# Reshaping a nanobody against an Amblyomma lipocalin

Our target is a lipocalin/cytosolic fatty-acid binding domain-containing protein from Amblyomma: MSLLRRFLLVAVGAILLSSAPANASPARNDVQADTPDALEMMAAVEYAVAIRDTNENPAFKCLTAKRSNFDAKASSATYVWSLNAGEGEKRKNATFQYVPGDSPNTARVVVNSDTIHPDVVSYPYTDFKSCAVMEVNFRGHHCMLWALDEAKDSVNEECLRKHAEICGQGVALYDRDTCTKSRV

Our starting binder is a nanobody: QVQLVESGGGSVQPGGSLRLSCVVSGYVENVVKQGWFRQVPGKGLEWVSGINVNIGNTYYADSVKGRFTISQDNAKNTVYLQMNSLKPEDTAMYYCAAVFPLGDPYSLRRYWGKGTQVTVSS

This is the structural model for those sequences.
Amino acid sequence: MSLLRRFLLVAVGAILLSSAPANASPARNDVQADTPDALEMMAAVEYAVAIRDTNENPAFKCLTAKRSNFDAKASSATYVWSLNAGEGEKRKNATFQYVPGDSPNTARVVVNSDTIHPDVVSYPYTDFKSCAVMEVNFRGHHCMLWALDEAKDSVNEECLRKHAEICGQGVALYDRDTCTKSRV
Amino acid sequence: QVQLVESGGGSVQPGGSLRLSCVVSGYVENVVKQGWFRQVPGKGLEWVSGINVNIGNTYYADSVKGRFTISQDNAKNTVYLQMNSLKPEDTAMYYCAAVFPLGDPYSLRRYWGKGTQVTVSS
């Protein structure tokens, strides 16, 4: 795990746990801001695994996202989604280019440089540690649960419950036996 | 060190206006975004408005859209919140926040001011 990702996740978690700002002087010891923030999540998350989704298209089985670029000054990031292309086929990539949305928990996204069909990503929930719920339109509507790689096999029950509350049950995208290279 | 100082709070009648200022000093060249939060006594912290400093995008909570305007003056390292058509429910302590990368561009840190009181009373 990269030092940067660990520090950012701890800092977000510490803000939730401690109620204090990170430095300088304490402004508020008894109150925390807990609104999901797309930029802070993109800074913290280098790699994520999609756990559940409302979209049943098989292309999203075993979906992962890897950050290929992050620019704090431009408030932008690029993630490469690895998509299922069918049994025996090489996985296909899609690039998701993110810029700021209309609120802290949203971003505007352009997929594969298709500026004609931009969309909005929203993050209605994160536990600020290991998971986030995400909504976006890409080959249908998605209401997804994402997890960090180290949490993919032991997703926090709160994360699963929040996904079900927000999205409904959905379908599993990640399964250890089918999504690891234990299969042909 | 990074410091955020709010000013411009005060008392006003319903329908009135106030302009809050937040001056950032210290490590200001790397500010990524700034925003305003508020806290009503006995309630949690509520996000109000934000701005992405380098690209100029602005955003607002639904409760303040059309009444509040966030803006910036980068020459003065200052962010403003123009609050028009104020209502009694806007009464709160208003806090400025700023987000910086520290050292490593992926290490974003959020800093808070000490707050300025806004009171809207009939």

Let's look at the site, numbering each chain sequentially rather than by an antibody scheme. The target offers acidic Asp37 and Glu40 beside hydrophobic Leu39 and Ala43, and the binder's CDR1 and CDR3 loops meet this patch. CDR2 reaches target Lys73, Ser75 and Pro100 to Asp102, while the framework rests against target Ala33, Ser103 and Pro104.

Every structure and binding effect here comes from computational prediction, with nothing measured at the bench. Each mutant alters the best binder so far, which we call the incumbent.

## 1. p.Tyr111His

We begin in CDR3 with p.Tyr111His, replacing a tyrosine that has no steady contact with the target. Predicted binding is far weaker. The mutant cannot be placed reliably, and the contacts don't explain why.

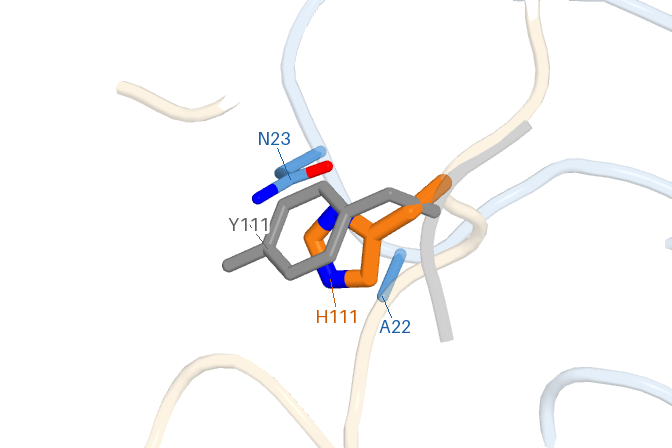
Here is p.Tyr111His on the earlier pose near target Ala22 and Asn23, with the old side chain gray, the new one orange and target residues blue. These views use one predicted model apiece and draw its polar contacts as dashes; the text counts only contacts that most of the models share.

## 2. p.Pro101Ala

The mutation p.Pro101Ala replaces another CDR3 residue without a steady partner. It is predicted to be advantageous, and this mutant becomes the incumbent. Alanine just grazes target Ala72. The pose shifts, separating binder Tyr59 from target Gly101 and binder Trp112 from target Ala33. Perhaps removing proline's backbone constraint lets the loop settle better.

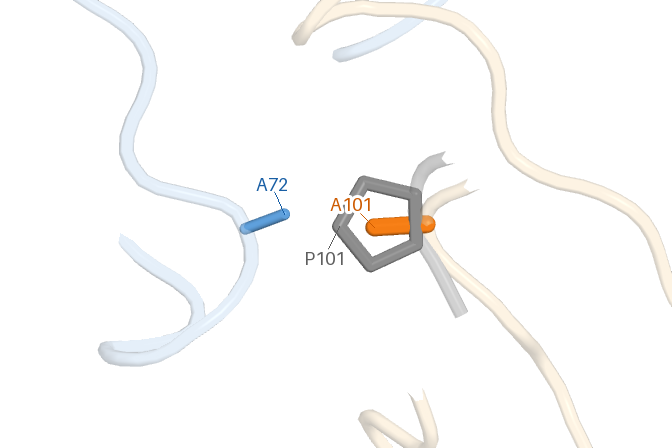
We see p.Pro101Ala with target Ala72.

## 3. p.Tyr106Lys

With p.Tyr106Lys, we replace a CDR3 ring lying against target Arg67 and Phe70. Predicted binding is weaker. Lysine finds no lasting partner, and the binder moves, bringing its Leu45 against target Pro26. A flexible, positive side chain is probably a poor substitute for a ring beside arginine and phenylalanine.

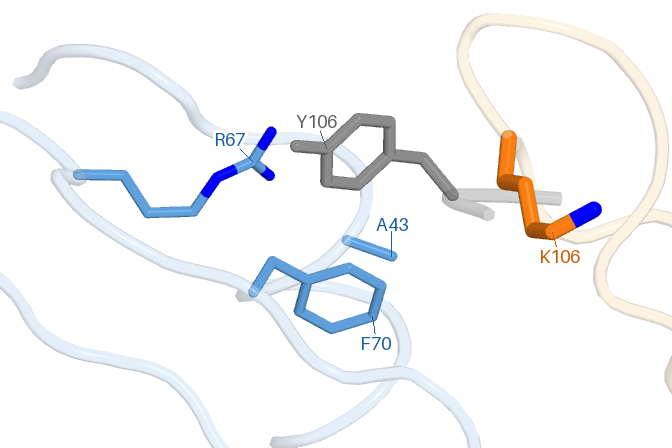
Target Ala43, Arg67 and Phe70 accompany p.Tyr106Lys.

## 4. p.Leu108Trp

In CDR3, p.Leu108Trp enlarges a leucine nestled against target Leu39, Glu40 and Ala43. The change is predicted to be severely damaging. No dependable pose emerges, which suggests that this helical surface cannot accommodate tryptophan's bulky rings.

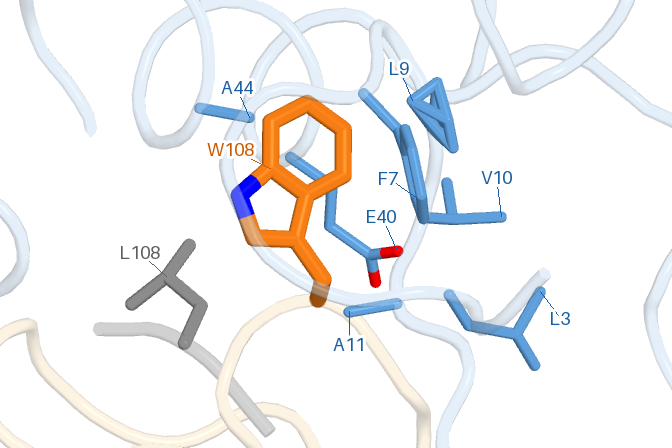
We overlay p.Leu108Trp on the earlier pose, with target residues including Glu40 and Ala44.

## 5. p.Tyr59Trp, p.Leu108Asn and p.Tyr111Arg

Now mutations come together: p.Tyr59Trp in CDR2, where tyrosine touches target Asp102; p.Leu108Asn, at the helical patch; and p.Tyr111Arg, where tyrosine has no steady partner. Predicted binding is much weaker, with no reliable placement. Losing leucine's hydrophobic packing may contribute, but we cannot single out one mutation.

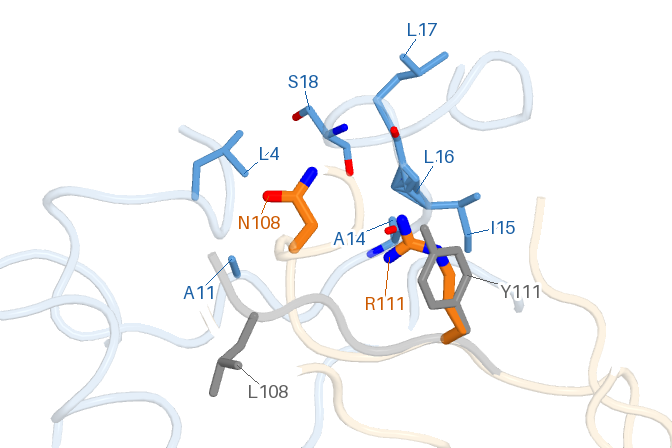
The earlier pose carries p.Leu108Asn and p.Tyr111Arg, near target residues including Ala14 to Ser18.

## 6. p.Arg110Lys

The mutation p.Arg110Lys keeps the charge of a CDR3 arginine that forms a salt bridge with target Glu40. It is predicted to be damaging. Lysine only brushes target Glu40 and Pro21, while binder Leu45, Tyr95 and Trp112 shift onto target Pro26. The bridge seems to need arginine's longer reach and broad, hydrogen-bonding tip.

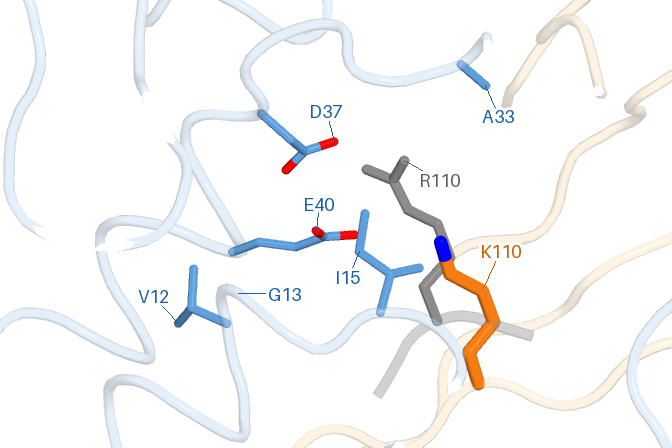
This view of p.Arg110Lys includes target Ala33, Asp37 and Glu40.

## 7. p.Leu108Tyr

We return to the leucine against target Leu39, Glu40 and Ala43 with p.Leu108Tyr. Predicted binding is far weaker, and the complex is uncertain. Tyrosine is smaller than tryptophan, yet its flat ring may still fit poorly where a branched side chain sits.

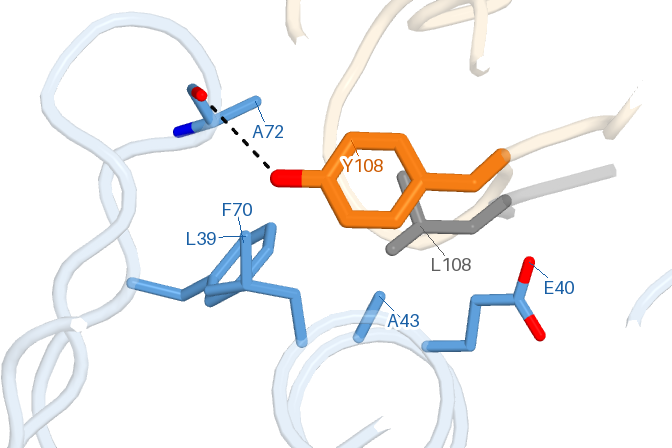
Around p.Leu108Tyr are target Leu39, Glu40, Ala43, Phe70 and Ala72.

## 8. p.Asn54Gln

In CDR2, p.Asn54Gln adds one carbon to a side chain resting on target Lys73. The mutant's predicted binding is weaker. Glutamine touches the same lysine, but the pose shifts, so the extra length may nudge the binder out of position.

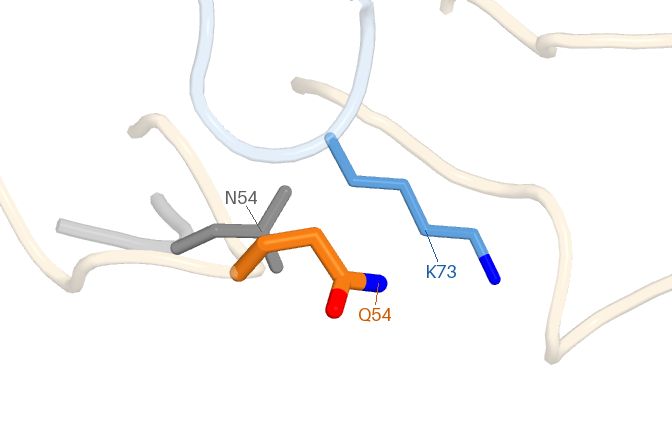
Target Lys73 appears beside p.Asn54Gln.

## 9. p.Tyr111Leu

With p.Tyr111Leu, an aliphatic side chain replaces the CDR3 tyrosine that lacks a steady target contact. This is predicted to be highly damaging, leaving no trustworthy pose. Since neither histidine nor leucine can stand in, tyrosine may support the loop's own shape.

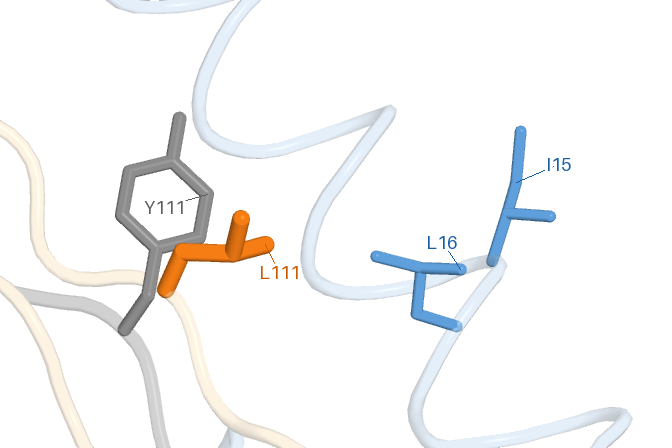
Here p.Tyr111Leu appears with target Ile15 and Leu16.

## 10. p.Leu108His

The mutation p.Leu108His puts a polar ring where leucine meets target Leu39, Glu40 and Ala43. Predicted binding is much weaker, and the binder finds no clear position. Taken together, the substitutions here suggest a need for both leucine's shape and its nonpolar character.

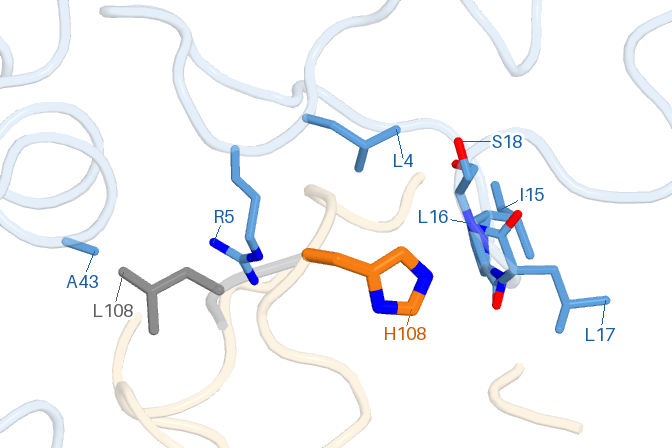
On the earlier pose, p.Leu108His is drawn with target residues including Ile15 to Ser18 and Ala43.

## 11. p.Asn52Ile, p.Ile55Asp and p.Tyr59Leu

This CDR2 mutant combines p.Asn52Ile, p.Ile55Asp and p.Tyr59Leu. Beforehand, the asparagine hydrogen-bonds to target Ser75, the isoleucine touches target Ala74 and Pro100, and the tyrosine meets target Asp102. Predicted binding is stronger, and we carry all three forward.

Binder Ile52 now lies against target Pro100, binder Asp55 has no steady partner, and binder Leu59 keeps the contact with target Asp102. As the pose shifts, binder Asn54 trades target Lys73 for Ala74. Hydrophobic packing on the proline may help, though the credit belongs to the combination.

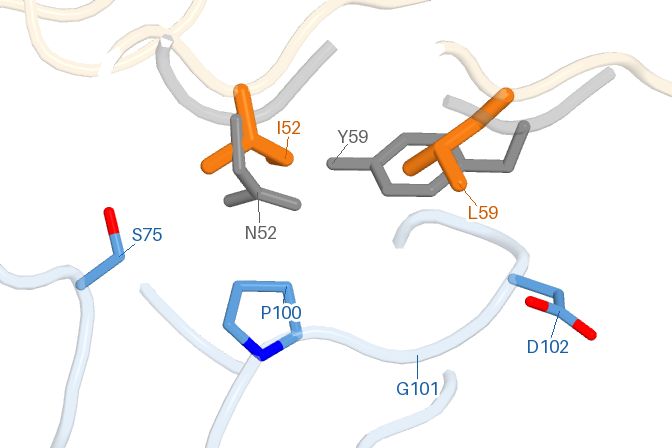
We see p.Tyr59Leu and p.Asn52Ile with target Ser75, Pro100, Gly101 and Asp102.

## 12. p.Arg109Ile

Back in CDR3, p.Arg109Ile replaces an arginine that only skims target Ala20 to Asn23. It is predicted to be very damaging, with no reliable complex. Such light contacts don't explain the loss; isoleucine might disturb the loop between binder Leu108 and Arg110.

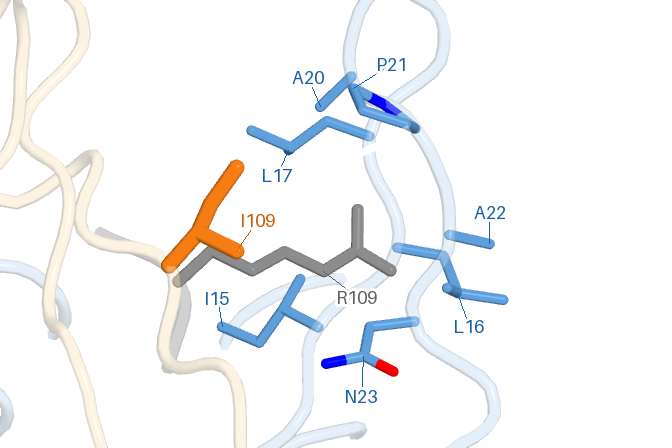
An overlay on the earlier pose shows p.Arg109Ile with target Ile15 to Leu17 and Ala20 to Asn23.

## 13. p.Leu59Arg

The mutation p.Leu59Arg changes the CDR2 leucine resting on target Asp102. Predicted binding is stronger, giving us a new incumbent. In a shifted pose, arginine keeps that contact and hydrogen-bonds to the backbone of target Gly101. The added bond plausibly explains the gain. Positive charge may also suit the nearby aspartate, although no salt bridge appears.

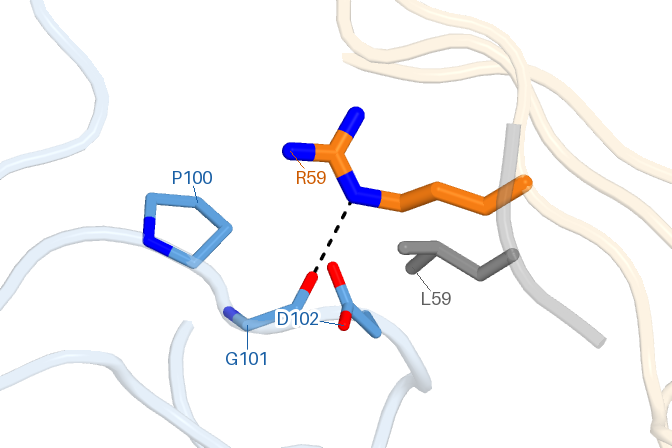
Target Pro100, Gly101 and Asp102 are drawn with p.Leu59Arg.

## 14. p.Ser107Leu

With p.Ser107Leu, we enlarge a CDR3 serine that has no consistent target contact. The change is predicted to be tolerated, with binding about the same, so the incumbent stays. Leucine finds no partner either, and presumably adds nothing to the interface.

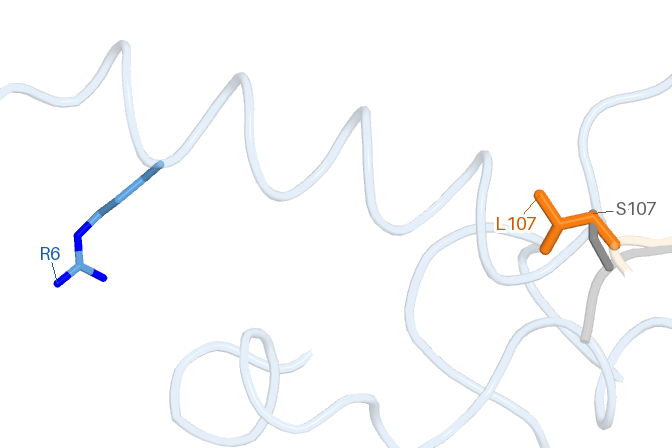
This is p.Ser107Leu with target Arg6.

## 15. p.Val32Thr, p.Asn54Trp and p.Arg110Lys

Here p.Val32Thr changes a CDR1 valine grazing target Ala72 and Ser75, p.Asn54Trp an asparagine against target Ala74, and p.Arg110Lys an arginine now bridging target Asp37 and Glu40. Predicted binding is far weaker, without a dependable pose. Earlier mutants cast suspicion on lysine at binder position 110 and extra bulk at 54, but we cannot separate the effects.

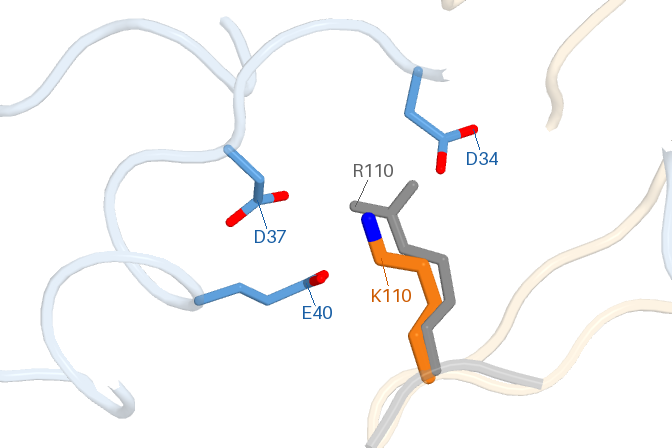
We place p.Arg110Lys on the earlier pose beside target Asp34, Asp37 and Glu40.

## 16. p.Asn57Lys

In CDR2, p.Asn57Lys adds positive charge where asparagine has no steady target contact. It is predicted to be advantageous, and we keep it. Lysine makes no steady contact itself, but the pose shifts. Binder Lys33 gains a salt bridge with target Glu40, while framework Leu45 meets target Ala33 and forms a backbone-to-backbone hydrogen bond with target Asp34. The benefit therefore looks indirect.

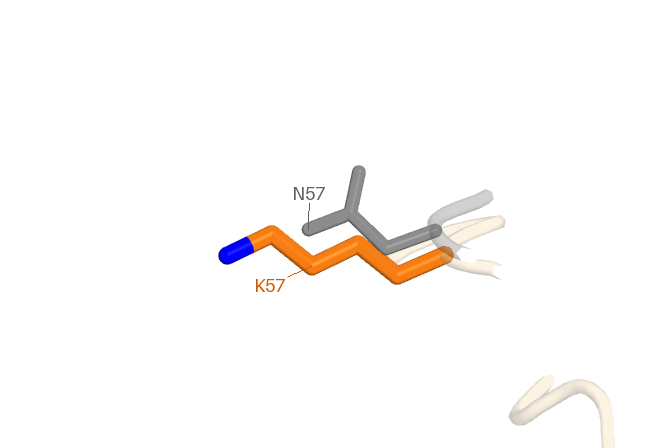
Here is p.Asn57Lys, with no target residue close enough to draw.

## What this target wants

Our best design overall is mutant 16: QVQLVESGGGSVQPGGSLRLSCVVSGYVENVVKQGWFRQVPGKGLEWVSGIIVNDGKTRYADSVKGRFTISQDNAKNTVYLQMNSLKPEDTAMYYCAAVFALGDPYSLRRYWGKGTQVTVSS

Relative to the start, it carries p.Asn52Ile, p.Ile55Asp, p.Asn57Lys, p.Tyr59Arg and p.Pro101Ala. Its predicted binding is far stronger, and its interface is modelled with confidence.

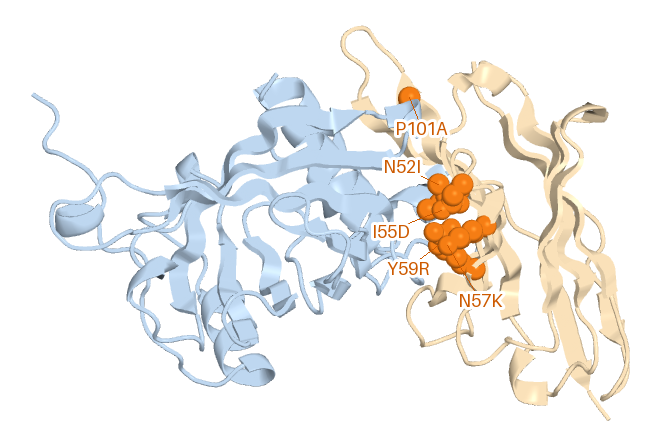
The whole final complex shows the target in pale blue, the binder in pale orange and the side chains changed from the start as orange spheres.

The predictions favor positive charge against target Asp37 and Glu40, supplied by binder Lys33 and Arg110, with arginine preferred over lysine at 110. Alongside, they favor a branched, nonpolar leucine at binder position 108, against target Leu39, Glu40, Ala43 and Phe70.

In CDR2, they favor arginine at 59 to reach the backbone of target Gly101, and a compact asparagine at 54. Hydrophobic binder Ile52 covers target Pro100, although it is tested only in combination. Framework Leu45 and Trp47 add packing, and CDR1 Glu29 and Val32 meet target Lys73. Binder Ala101 and Lys57 are favored despite little or no direct contact.

The predictions argue against rings at binder position 108, longer side chains at 54 and lysine at 106. They also favor keeping binder Arg109 and Tyr111, so a residue with little target contact is not necessarily free to change.